# A nanobody against pyridoxal kinase, swap by swap

The target is pyridoxal kinase from Ditrysia, possibly a single domain of it: MGDNGKMYVPEDILPVYRDNVIPLADIITPNQFEAELLTGLKMTNLKEALNITEALHQKGVKTVVISSSELGDDTTMIGIASTPNECYKIEIPKVDACCTGTGDLFAALFLAWHYKTKNDVKLSLENTIATLQTIVQDTYRKARVSVTSGEIPPALMELQLIQNKAAVENPTSNIKAIKIK

The starting binder is a 125-residue nanobody: QVQLQESGGGTVQPGGSLKLSCSAAPELTSNLATMGWFRQAPGQEREFVAGIQWDDGTTYYADSVKGRFTISRDNAMNAVYLQMNSVKAEDTAVYYCAALDMGRFGRVHSFKSYWGQGTQVTVSS

The site combines a helical surface, carrying the target's F33, E34, L37 and L38, with the loop around its I27, I28 and P30. The nanobody's framework residues F38, R46, F48 and W115 cover the helix, joined by T34 from CDR1, while CDR3 runs from the helix to the loop. Numbering is sequential along each chain and follows no antibody scheme.

All structures and binding changes here are computed predictions, not experimental observations. Each trial is made on, and compared with, the best design so far, called the working design.

## Trial 1: T34I+F105G

With T34I+F105G, predicted binding is greatly improved, and the variant becomes the working design. In CDR1, threonine met only the target's L37, whereas isoleucine reaches L38 too, a sensible match of an aliphatic side chain to leucines. CDR3 position 105 has no lasting contact before or after. The pose also shifts, bringing the binder's A33 and M102 against the target's Y17, with a hydrogen bond from the M102 backbone. This trial cannot divide the credit between the swaps.

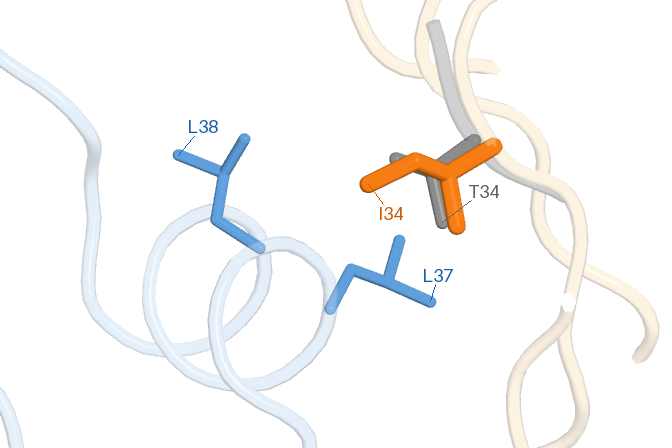
T34I beside the target's L37 and L38, with the old side chain gray, the new one orange and target residues blue. These views use one predicted model apiece and draw its polar contacts as dashes; the discussion ignores those that don't recur across predictions.

## Trial 2: G103R

G103R is strongly disfavored by the calculation and is dropped. This CDR3 glycine makes no persistent contact, and the variant cannot be placed reliably, so contacts offer no explanation. Perhaps the loop needs glycine's backbone freedom or lacks room for arginine.

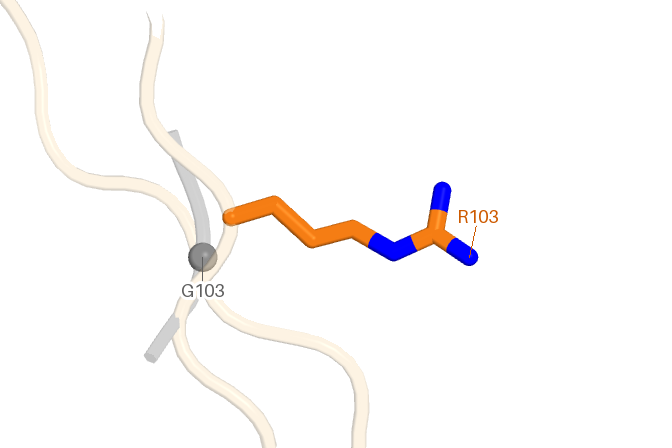
G103R laid onto the earlier design's pose, with no target residue near enough to draw.

## Trial 3: I34W

Predicted affinity falls sharply with I34W, so isoleucine stays. The nanobody adopts a different pose, in which tryptophan meets the target's V16 instead of L37 and L38. The indole is probably too bulky for the space beside the leucines.

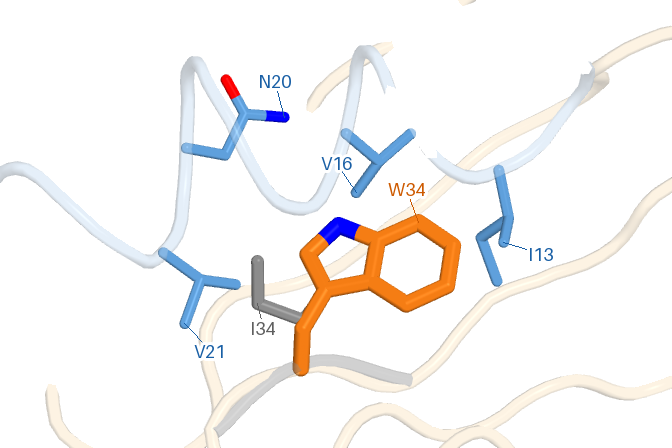
I34W near the target's I13, V16, N20 and V21, with the old binder laid onto the new pose.

## Trial 4: S113T

S113T gives a much poorer predicted binder and is set aside. The CDR3 serine sits against the target's E34 and hydrogen-bonds to it; with threonine, no trustworthy pose emerges. The hydroxyl is still there, so the added methyl may crowd the spot or alter the loop's preferred shape.

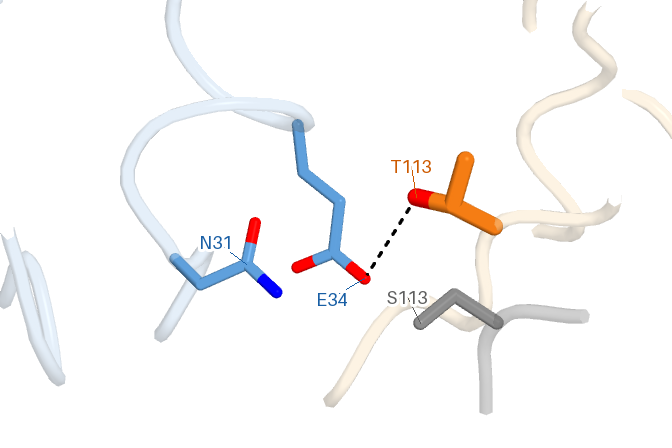
S113T with the target's N31 and E34.

## Trial 5: Q53W

With Q53W, predicted affinity rises, and the swap joins the working design. The CDR2 glutamine lay against the target's R18, while tryptophan only grazes I22 and L38. Elsewhere, new hydrogen bonds link the binder's H109 backbone to the target's T29, its S110 to the target's D104, and its S113 backbone to the target's E34. The binder's F48 and F111 lose touch with the target's E36 and I22, respectively. Since the ring itself touches so little, the benefit may come indirectly, from a reseated CDR3.

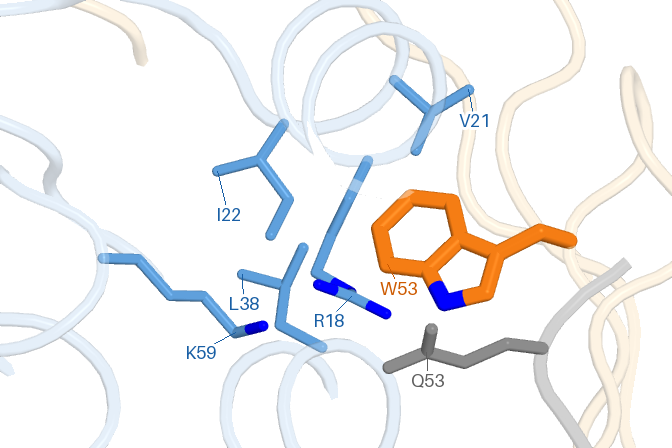
Q53W among the target's R18, V21, I22, L38 and K59.

## Trial 6: D56W+L100M

The calculation heavily disfavors D56W+L100M, and neither swap is kept. In CDR2, aspartate had no regular partner, and tryptophan now rests on the target's L14, Y17 and R18. In CDR3, methionine retains leucine's contacts with the target's E34 and L38. The interface looks richer, so contacts do not explain the loss, and either swap could be responsible.

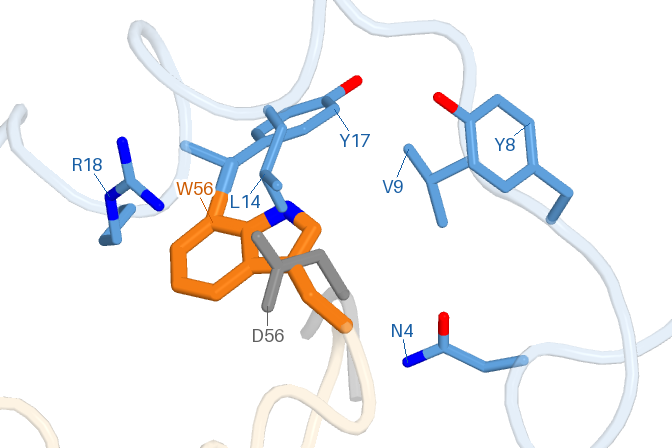
D56W with target residues including L14, Y17 and R18.

## Trial 7: G36I+M102V

Predicted binding is severely reduced by G36I+M102V, leaving the working design as it was. G36 in CDR1 just brushed the target's L37, and M102 in CDR3 lay against its P23. The variant has no dependable pose. Isoleucine may overfill the glycine's space, or valine may be too short to replace methionine, but the effects cannot be separated.

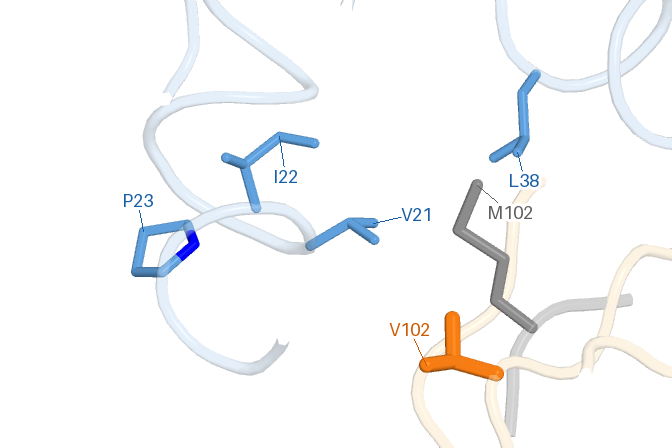
M102V near the target's V21, I22, P23 and L38.

## Trial 8: I34V

I34V leaves predicted binding essentially unchanged and is not adopted. Valine keeps the target's L37 but no longer reaches L38, while the binder's D55 gains a hydrogen bond to the target's Y17 backbone. A compact, branched hydrophobic residue seems sufficient here, even without the L38 contact.

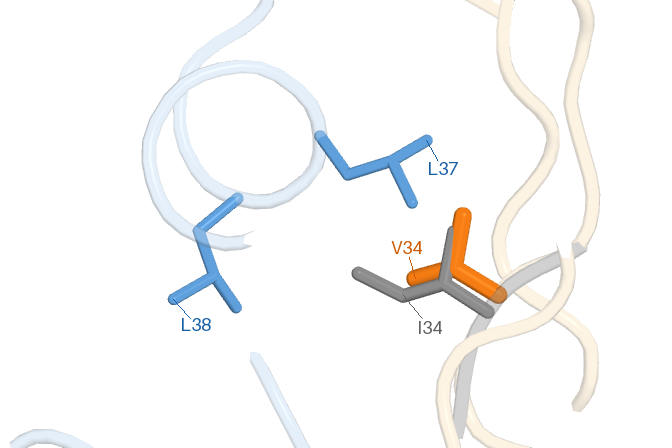
I34V beside the target's L37 and L38.

## Trial 9: V108M

The calculation is indifferent to V108M, so valine remains. This CDR3 residue nestles against the target's I27 and L111, and the longer methionine also reaches A107. Meanwhile, the binder's H109 loses a backbone hydrogen bond to the target's T29, and its S110 loses the bond to the target's D104. The extra packing may offset these losses, or neither may matter much.

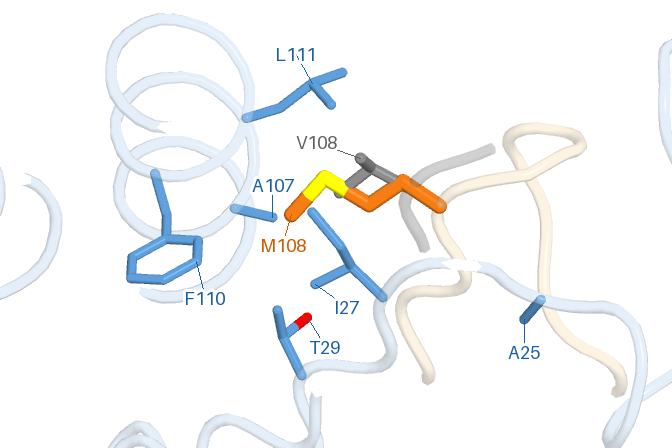
V108M among target residues including I27, A107 and L111.

## Trial 10: T59V

Predicted affinity holds about level with T59V, which is not carried forward. Neither side chain at this CDR2 position engages the target consistently. The binder's neighboring Y60 loses both its packing and its hydrogen bond with the target's L37, suggesting that those contacts are dispensable in this setting.

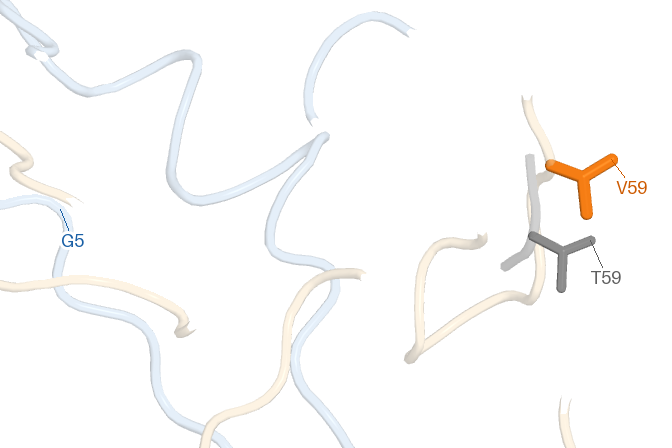
T59V near the target's G5.

## Trial 11: D55F

D55F makes a poorer predicted binder, and aspartate is retained. The CDR2 aspartate only skimmed the target's Y17, whereas phenylalanine settles against it. The binder's H109 loses a backbone hydrogen bond to the target's T29, but V108M lost that too without a net penalty. The contacts give no clear reason for the decline.

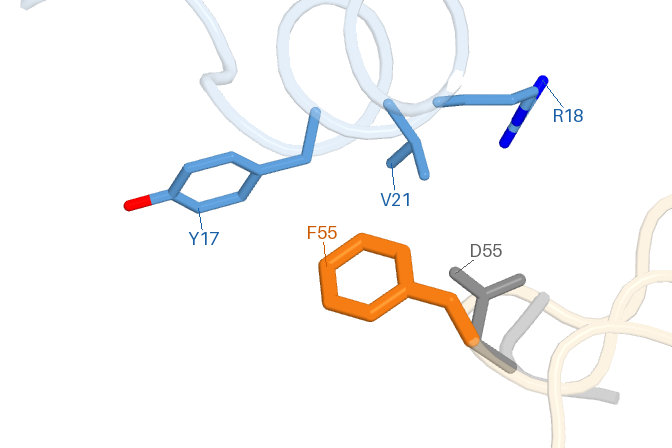
D55F with the target's Y17, R18 and V21.

## Trial 12: L100E

With L100E, predicted affinity drops steeply, and the swap is discarded. The CDR3 leucine fitted against the target's E34 and L38; the glutamate variant yields no credible pose. A carboxylate here would be partly buried beside a leucine and close to another negative charge, which probably accounts for the penalty.

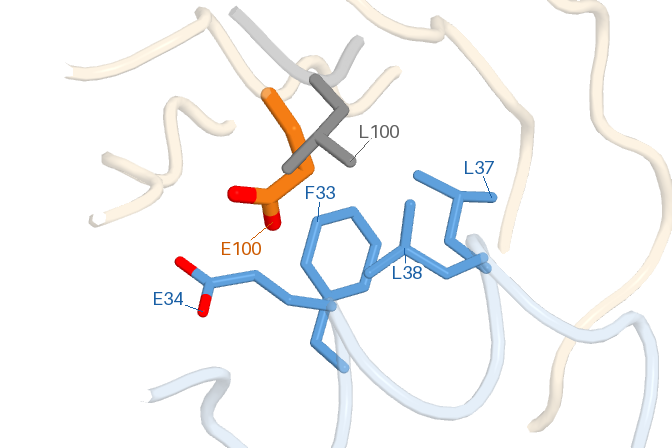
L100E facing the target's F33, E34, L37 and L38.

## Trial 13: G105Y+H109R

Predicted binding is reduced with G105Y+H109R, and both CDR3 swaps are left behind. Tyrosine makes glancing contact with the target's L111, where glycine had no stable partner. Arginine preserves the backbone-to-backbone bonds with the target's I27 and T29, but loses a further bond to T29 and trades histidine's packing against P23 and A25 for I28. The pose shifts, and the binder's Y60 stops packing against the target's L37. Either larger side chain might disturb the loop's seating.

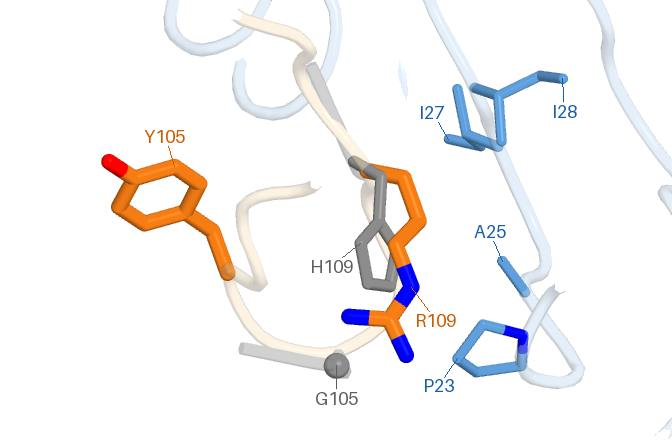
H109R and G105Y, with the target's P23, A25, I27 and I28.

## Trial 14: D55G+Y60W

D55G+Y60W, both in CDR2, produces a far poorer predicted binder and is not taken up. Glycine gives up aspartate's faint contact with the target's Y17. Tryptophan still hydrogen-bonds to the target's L37 backbone, but leans on L38 instead of L37 and G40. These modest changes do not explain so large a fall, and neither swap is isolated.

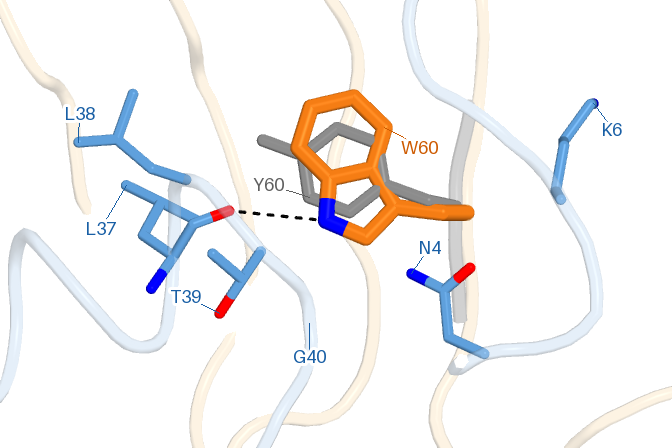
Y60W with target residues including L37, L38, T39 and G40.

## Trial 15: I34S+S113T

I34S+S113T is markedly disfavored by the calculation, so the working design stands. In CDR1, serine scarcely reaches the target's L37 and loses L38. In CDR3, threonine keeps a hydrogen bond to the target's E34 but loses the packing and the backbone bond there. The binder's H109 also loses a backbone bond to the target's T29. Removing hydrophobic surface plausibly hurts, but S113T was very costly alone, so the share due to I34S is unknown.

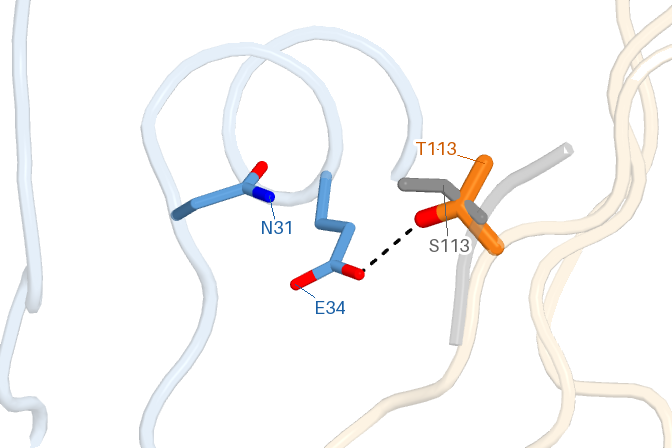
S113T beside the target's N31 and E34.

## The resulting design

The best design overall carries T34I+Q53W+F105G: QVQLQESGGGTVQPGGSLKLSCSAAPELTSNLAIMGWFRQAPGQEREFVAGIWWDDGTTYYADSVKGRFTISRDNAMNAVYLQMNSVKAEDTAVYYCAALDMGRGGRVHSFKSYWGQGTQVTVSS

Its predicted binding is greatly improved over the start, with moderate confidence in the modelled interface.

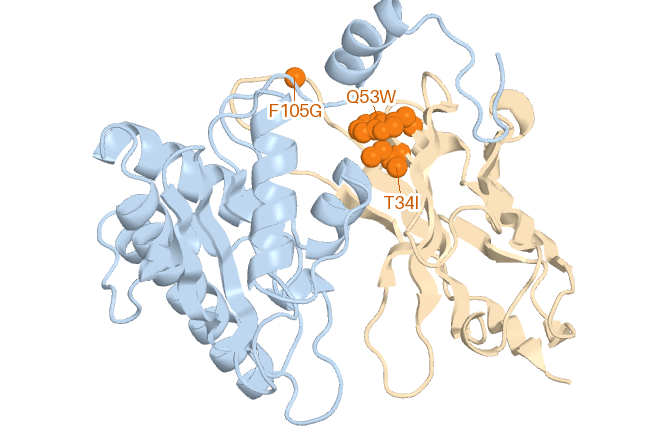
The final complex, with the target pale blue, the binder pale orange and side chains that differ from the start as orange spheres.

## What this target wants

On the target's helix, the predictions favor compact hydrophobic cover for L37 and L38: isoleucine or valine at binder position 34 and leucine at 100, with serine at 113 to hydrogen-bond to the target's E34. The binder's F38, F48 and W115 add aromatic cover, though they are never varied.

Along the target's loop, the modelled grip comes from CDR3. The binder's R107 and H109 pair with the target's backbone, R107 forms a salt bridge with the target's D26, and the binder's F111 spans loop and helix. Valine or methionine suits binder position 108, against the target's I27 and L111. Tryptophan is favored at 53, while glycine at 105 succeeds only as part of a pair.

The calculations argue against tryptophan at binder position 34, phenylalanine at 55, glutamate at 100, arginine at 103 and threonine at 113. Added contact alone is a poor guide, since new aromatic packing against the target's Y17 comes with reduced predicted binding in both CDR2 variants that introduce it.